# Fitting a minibinder to a PqqD family protein

The surface covered by the binder has three parts: the face of a small β-sheet, the exposed edge of one of its strands, and a hydrophobic patch among neighbouring helices. The target is a PqqD family protein from unclassified Elusimicrobiota, possibly one domain of it, and the binder has 70 residues.

Target: MKIKRNNKLPWRVIDDTVYIVNPASSYLYSLNPLGRRIWDLISKPVTLEFIIDKLYSEYDVDKETLKDDIEEFFRIMGTHHLIAN

Starting binder: MNNKLSKKSIKEIKKKIRKKGGKELLKYIEKLRKEAKKQAKEKGRTPEEEFYELLNELGDYIKYKKIDIN

Here is the predicted structure of the unmutated complex.
């Protein structure tokens, strides 16, 4: 099971923040710097395990805490249709 | 403090977003971030506080959500 960006949505990096627009709903979303890193990783289809392992190697953080935070992040992204499976 | 956006200006912004997609809104957001930095410096506020104030002038026409991970 792989995760990727919803490529139908325009987005732009402004001051290290990703802004994503859903033109149909007039919603504007922003991702903080860690969320931007994840956005970069899902520019192509990747597994959740790949993302967790990659970020664990890059950040000094408890792996189970990181896993829980990434899963919640993707749950929210999915609710807002910002990702595709 | 600038005047409120007119109903005509708001319709024009929404029309551009629907026609050209969100790229036009993203250009506007970049302009707002620059203006927010300028106004915050003049007012002794943070740029984030000023950005939210400027974005709120479009309030009912743009819904904004931060999706943060720590």
């Amino acid at each position: 099971m792989k995760i990727k960006r919803n490529n139908k949505l325009p987005w732009r990096v402004i001051d290290d923040t990703v802004y994503i627009v859903n033109p149909a709903s007039s919603y504007l979303y922003s991702l903080n710097p860690l969320g931007r890193r994840i956005w970069d990783l899902i520019s192509k289809p990747v597994t959740l395990e790949f993302i967790i392992d990659k970020l664990y190697s890059e950040y000094d953080v408890d792996k189970e805490t990181l896993k829980d935070d990434i899963e919640e992040f993707f749950r929210i992204m999915g609710t807002h249709h910002l990702i595709a499976n | 403090m600038n005047n409120k956006l007119s109903k005509k200006s708001i319709k024009e912004i929404k029309k551009k977003i629907r026609k050209k997609g969100g790229k036009e809104l993203l250009k506007y957001i970049e302009k707002l971030r620059k203006e927010a930095k300028k106004q915050a410096k003049e007012k002794g506020r943070t740029p984030e506080e000023e950005f939210y104030e400027l974005l709120n002038e479009l309030g009912d026409y743009i819904k904004y959500k931060k999706i943060d991970i720590n």

The binder's second helix lies across the target's P10, W11, R12, I14, Y19 and V21. A binder strand pairs with the backbone of the target's S26, L28 and S30, while the binder's I67 and I69 reach the helical patch around target F73.

The structures and all effects on binding come from prediction and are presumably reasonable estimates, but nothing has been measured. Each design mutates the parent, the best binder up to that point.

## 1. G22Q and L26F

In the binder's second helix, G22 only grazes the target, whereas L26 sits among target P10, W11, R12, Y19 and V21. Computed binding goes down, and the starting binder remains the parent. Q22 touches target P10, and F26 keeps all the leucine's neighbours. A ring may fit this site less well, although the contacts do not show which mutation is responsible.

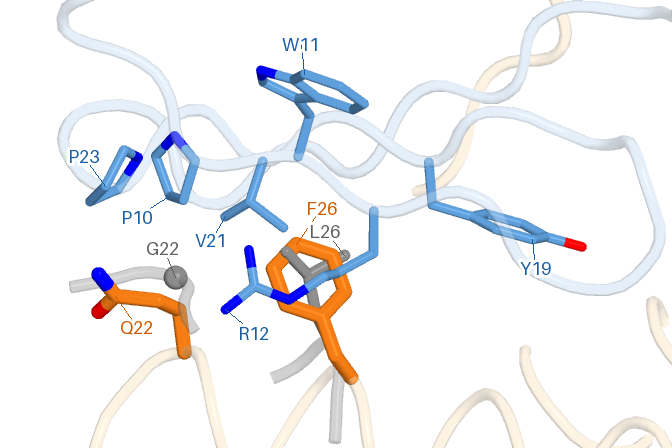
L26F and G22Q near target P10, W11, R12, Y19 and V21, with old side chains gray, new ones orange and target residues blue. Throughout, dashed lines are the polar contacts of just the one model drawn; some don't hold up in repeat predictions, and the text doesn't count them.

## 2. G22F and N56S

The binder's G22 skims target P10, V21 and P23, and N56, in the third helix, has no lasting contact. This pair raises computed binding and becomes the parent. F22 rests against target V21 and P23, while S56 stays out of the interface. The ring probably helps by covering nonpolar surface that glycine leaves open, though its effect is not isolated.

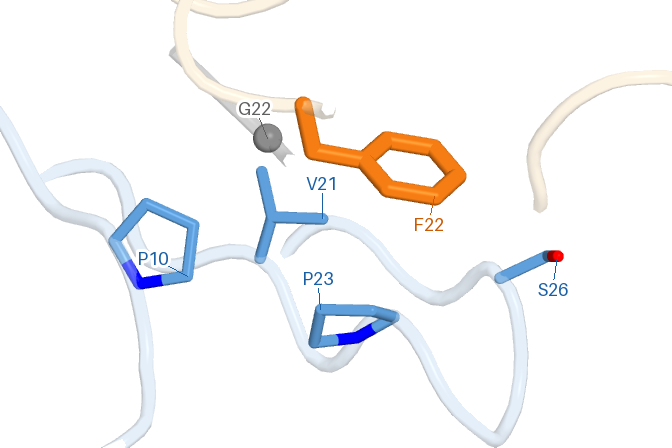
G22F beside target P10, V21, P23 and S26.

## 3. F22A and D68N

Binder F22 lies against target V21 and P23, and D68, just past the strand, touches target N32. Computed binding falls sharply. A22 reaches target P10, V21 and P23, and N68 still meets N32. A methyl group buries much less surface than a ring, which could explain the fall, but the lost charge at position 68 may also matter.

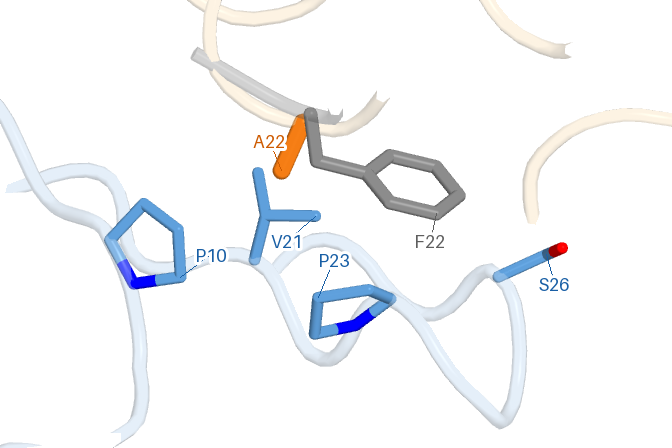
F22A with target P10, V21, P23 and S26.

## 4. F22Y and I62L

F22 covers target V21 and P23, while the binder's loop residue I62 touches target S26 and Y27. With both replaced, computed binding goes down. Y22 retains the ring's contacts, but L62 moves to target L28. Either an added hydroxyl beside nonpolar surface or the altered loop packing could be the cost.

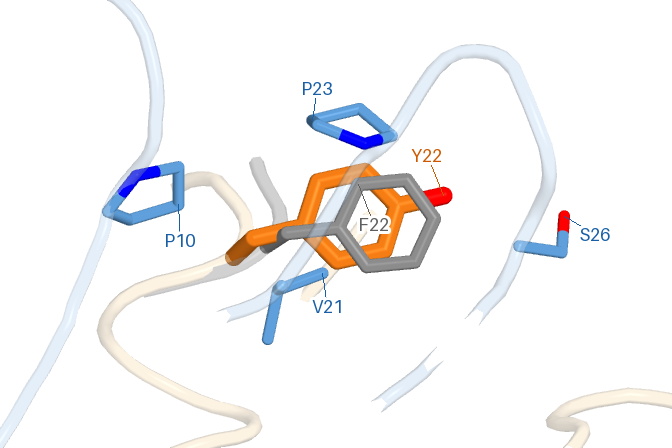
F22Y next to target P10, V21, P23 and S26.

## 5. L26G and E30K

Binder L26 occupies the sheet face, and E30, one turn along, touches target I14 and forms a salt bridge with target R12. Computed binding drops steeply, and the binder can no longer be placed reliably. Chemistry suggests two causes: glycine removes a hydrophobic anchor and destabilizes helices, while lysine brings positive charge toward an arginine.

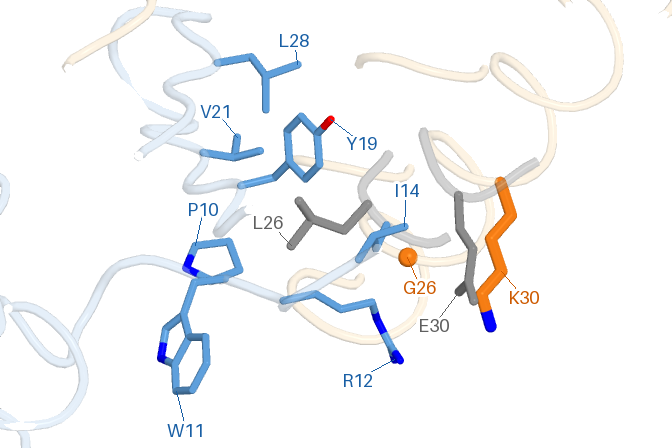
L26G and E30K with target P10, W11, R12, I14, Y19 and V21.

## 6. K27H and R33A

On the same helix, K27 brushes target R12, and R33 leans on target I14 while hydrogen-bonding to Y19. The result is lower computed binding. H27 remains marginal, and A33 hardly reaches target I14 and D15. Losing arginine's reach and hydrogen bond is the likelier explanation.

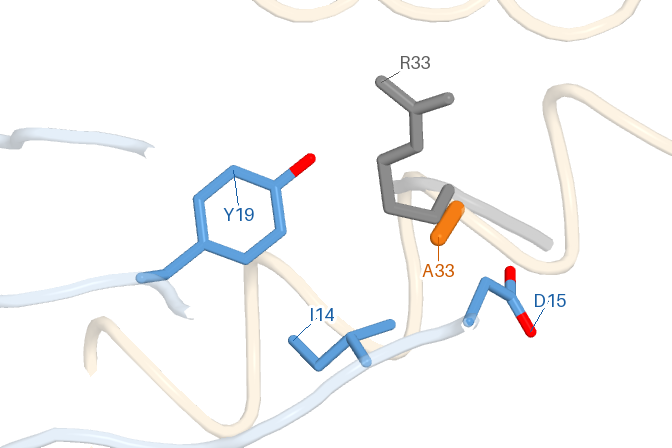
R33A near target I14, D15 and Y19.

## 7. R33M and I69M

Binder R33 meets target I14 and Y19. Near the binder's end, I69 lies among target L34, D69, I70 and F73, with a backbone hydrogen bond to N32. Computed binding goes down. M33 keeps the I14 contact but loses the bond to Y19, while M69 preserves its contacts and adds target I38. The missing bond, or methionine's flexibility, may outweigh that addition.

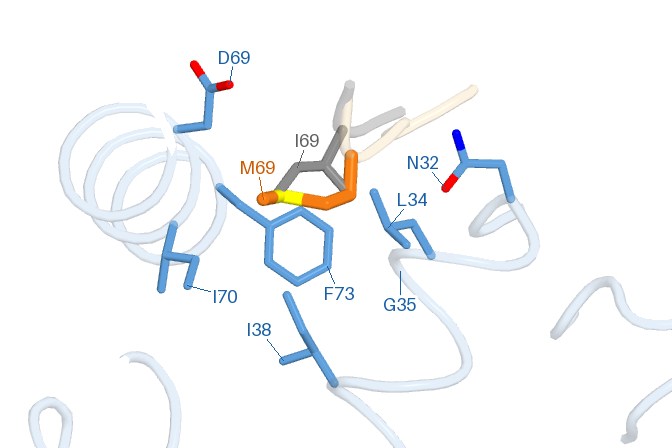
I69M among target N32, L34, I38, D69, I70 and F73.

## 8. F22L and L26Y

These mutations replace F22, beside target V21 and P23, and L26, central to the sheet contact. A large drop in computed binding follows. L22 trades target P23 for P10. Y26 hydrogen-bonds to the backbone of target W11 but loses P10 and Y19. As in design 1, a ring at position 26 may be a poor fit, and leucine may also cover less at position 22.

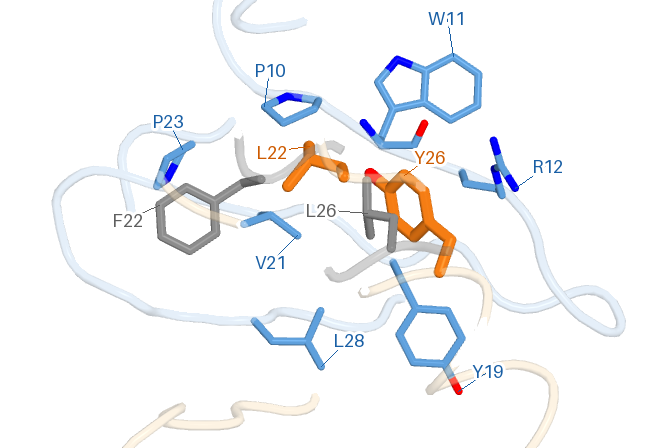
L26Y and F22L with target P10, W11, R12, Y19, V21 and P23.

## 9. Y64L and I67N

In the binder's strand, Y64 touches target L28 and hydrogen-bonds to S30, while I67 nestles among target Y29, L31, F73, I76 and M77. Computed binding goes far down, and the binder shifts on the target. L64 loses the S30 bond. N67 makes backbone bonds but keeps only Y29 of those neighbours, probably because a polar amide is ill suited to a hydrophobic pocket.

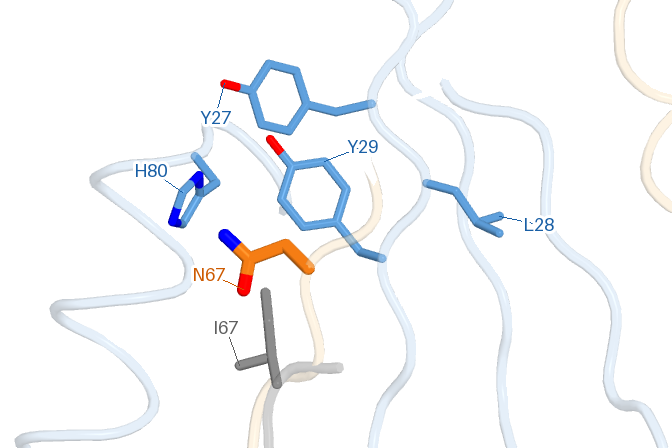
I67N, with the old binder superimposed, near target Y27, L28, Y29 and H80.

## 10. K63W and D68T

Binder K63 pairs with the backbone of target S26 and L28 and lies along Y27, while D68 touches target N32. The pair lowers computed binding greatly. W63 and T68 keep all these contacts, so the interface offers no clear explanation. As in design 3, the aspartate is gone, but again it is not the only change.

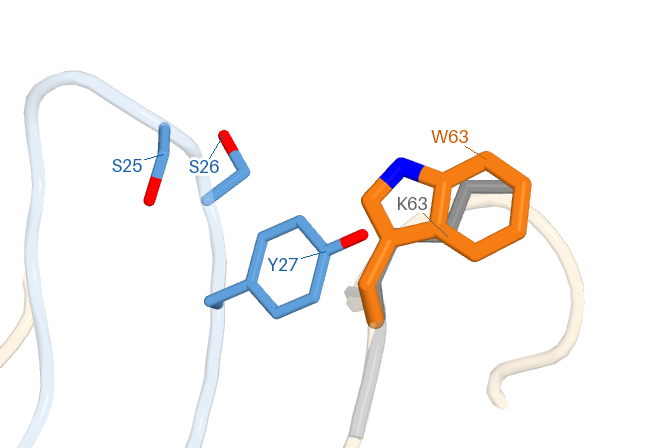
K63W beside target S25, S26 and Y27.

## 11. L25K and L26Q

Binder L25 touches target V21, and L26 spans the sheet from target P10 to V21. Computed binding plunges, leaving no dependable placement for the binder. Charged and polar groups are costly to bury, so the helix has probably lost the hydrophobic face that seats it on the sheet.

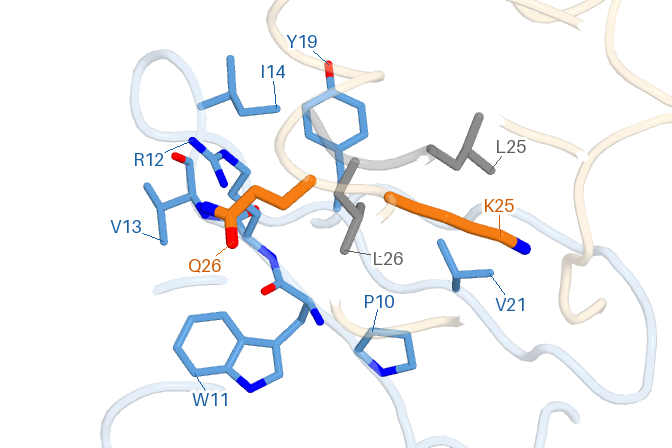
L26Q and L25K, overlaid on the parent's pose, with target P10, W11, R12, I14, Y19 and V21.

## 12. Y61D and K65V

The binder's loop residue Y61 just skims target S26. K65, in the strand, pairs with the backbone of target L28 and S30 and touches Y29 and H80. Computed binding goes up strongly, making this the new parent.

D61 hydrogen-bonds to target S26, and V65 keeps the lysine's contacts while adding target Y27. Valine favors strands and suits aromatic neighbours, so both mutations plausibly help. The helix contacts change too: binder F22 gains target S26 and Y27, and binder L25 gains L28. The salt bridges from binder E30 to target R12 and from binder K37 to target D15 disappear, suggesting that neither is essential.

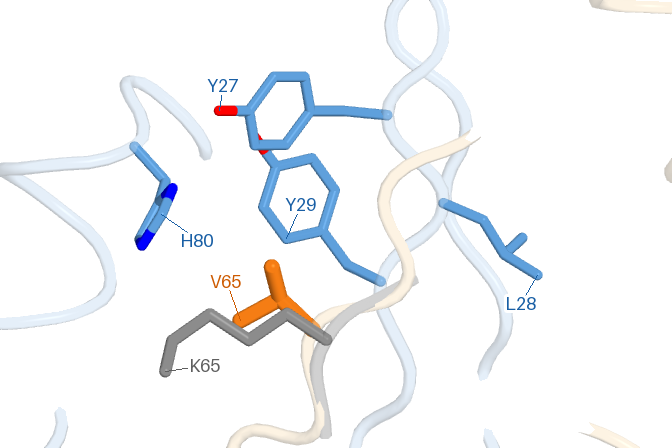
K65V among target Y27, L28, Y29 and H80.

## 13. R33V and I69F

In this parent, R33 hydrogen-bonds to target Y19, and I69 sits among target L34, I38, D69, I70 and F73. Computed binding comes out much lower. V33 touches target I14 and Y19 without the bond, while F69 keeps the same neighbours. Both salt bridges return, but binder F22 loses target Y27 and binder L25 loses L28. Valine's poor helix propensity or the ring's bulk may disturb the fit.

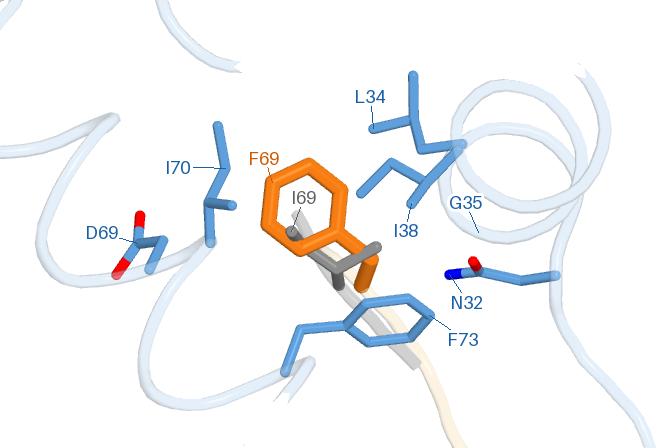
I69F with target N32, L34, I38, D69, I70 and F73.

## 14. K27D and Y52K

Binder K27 is only just within reach of target R12, and Y52, in the third helix, makes no persistent contact. Computed binding goes down markedly. D27 forms a salt bridge with R12, and K52 stays off the target. However, binder F22 loses target S26 and Y27, and binder L25 loses L28. The bridge may draw the helix away from better packing, or Y52 may support the binder's fold.

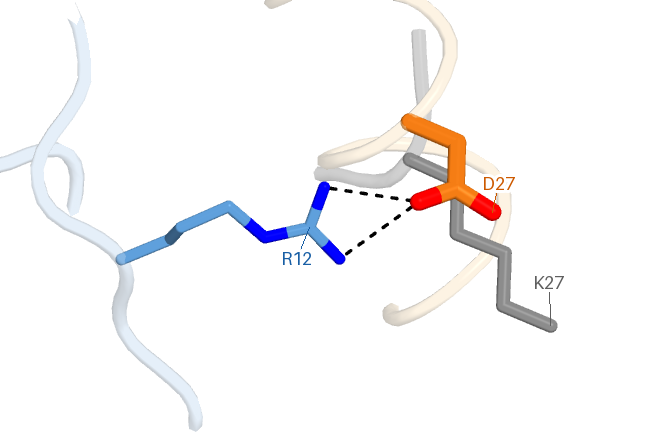
K27D and target R12.

## 15. K27Q and I69G

K27 lies at the fringe near target R12, whereas I69 is embedded in the helical patch. Here computed binding declines steeply. Q27 is as marginal as the lysine, but G69 retains only a faint contact with target N32. Vacating the hydrophobic site is the probable cause.

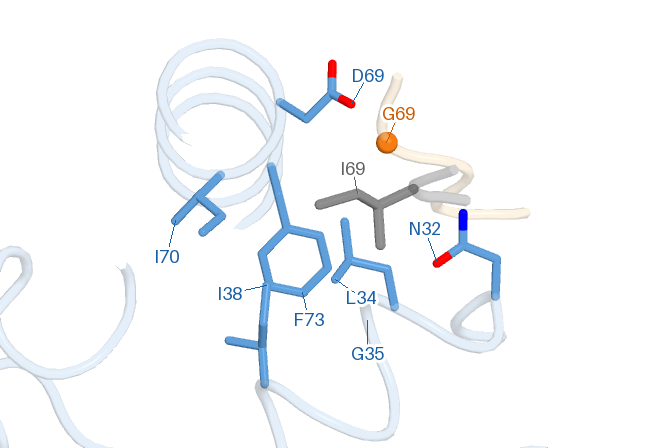
I69G with target N32, L34, I38, D69, I70 and F73.

## 16. S9F and F22G

S9, in the binder's first helix, has no regular target contact, while F22 now meets target V21, S26 and Y27. Computed binding is greatly reduced. F9 stays outside the interface, and G22 merely grazes target P10, V21 and P23. This mirrors design 2 and supports a role for the ring, though F9 could affect the fold.

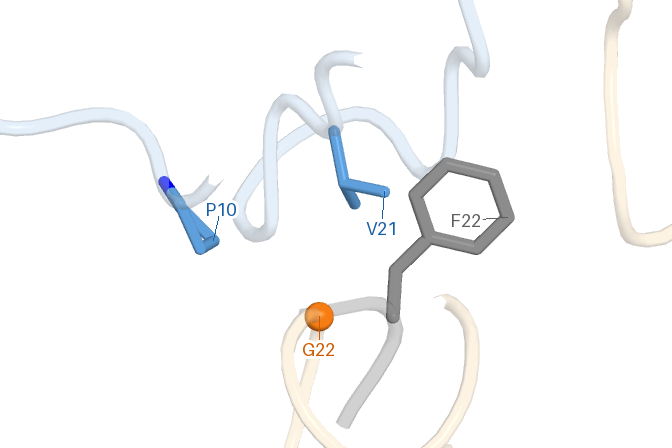
F22G, with the old binder superimposed, near target P10 and V21.

## 17. K27D and R33V

Binder K27 brushes target R12, and R33 hydrogen-bonds to target Y19. Replacing both sends computed binding far down. D27 again bridges to R12, and V33 touches target I14 and Y19, but binder F22 loses V21, S26 and Y27 and meets P10 instead. Once more, added salt bridges seem not to repay displaced packing and a lost hydrogen bond.

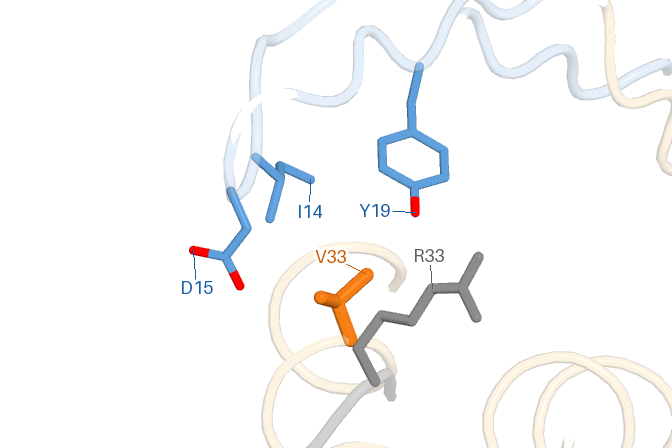
R33V beside target I14, D15 and Y19.

## What the target asks of a binder

The best binder is design 12, which carries G22F, N56S, Y61D and K65V. Its interface is confidently modelled, and its computed binding is far above that of the start.

Final binder: MNNKLSKKSIKEIKKKIRKKGFKELLKYIEKLRKEAKKQAKEKGRTPEEEFYELLSELGDDIKYVKIDIN

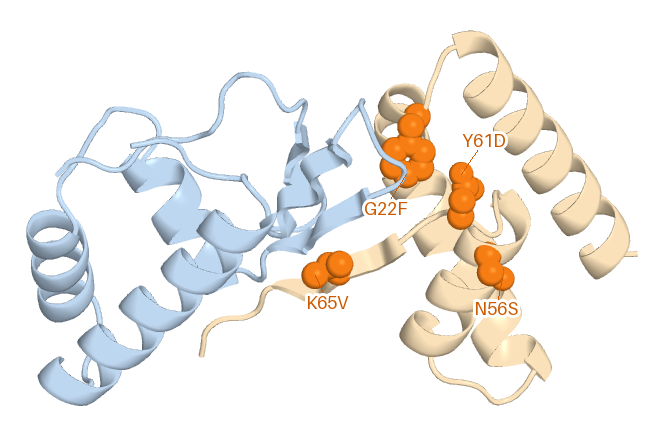
The final complex, with the target pale blue, the binder pale orange and side chains that differ from the start as orange spheres.

Because mutations come in pairs, every single-position preference is an inference. On the sheet face, the predictions favor phenylalanine at binder position 22, leucines at 25 and 26, and an arginine at 33 that can hydrogen-bond to target Y19. Along the strand edge, they favor preserved backbone pairing, with binder D61 bonding to target S26, Y64 bonding to S30, and V65 against Y27, Y29 and H80. At the helical patch, they favor isoleucines at binder positions 67 and 69, with D68 kept between them.

The predictions argue against polar residues at binder positions 25, 26 and 67, rings at 26, 63 and 69, and shrinking the side chains at 22, 26, 33 or 69. They also give no reason to pursue salt bridges with target R12 or D15 at the expense of hydrophobic packing.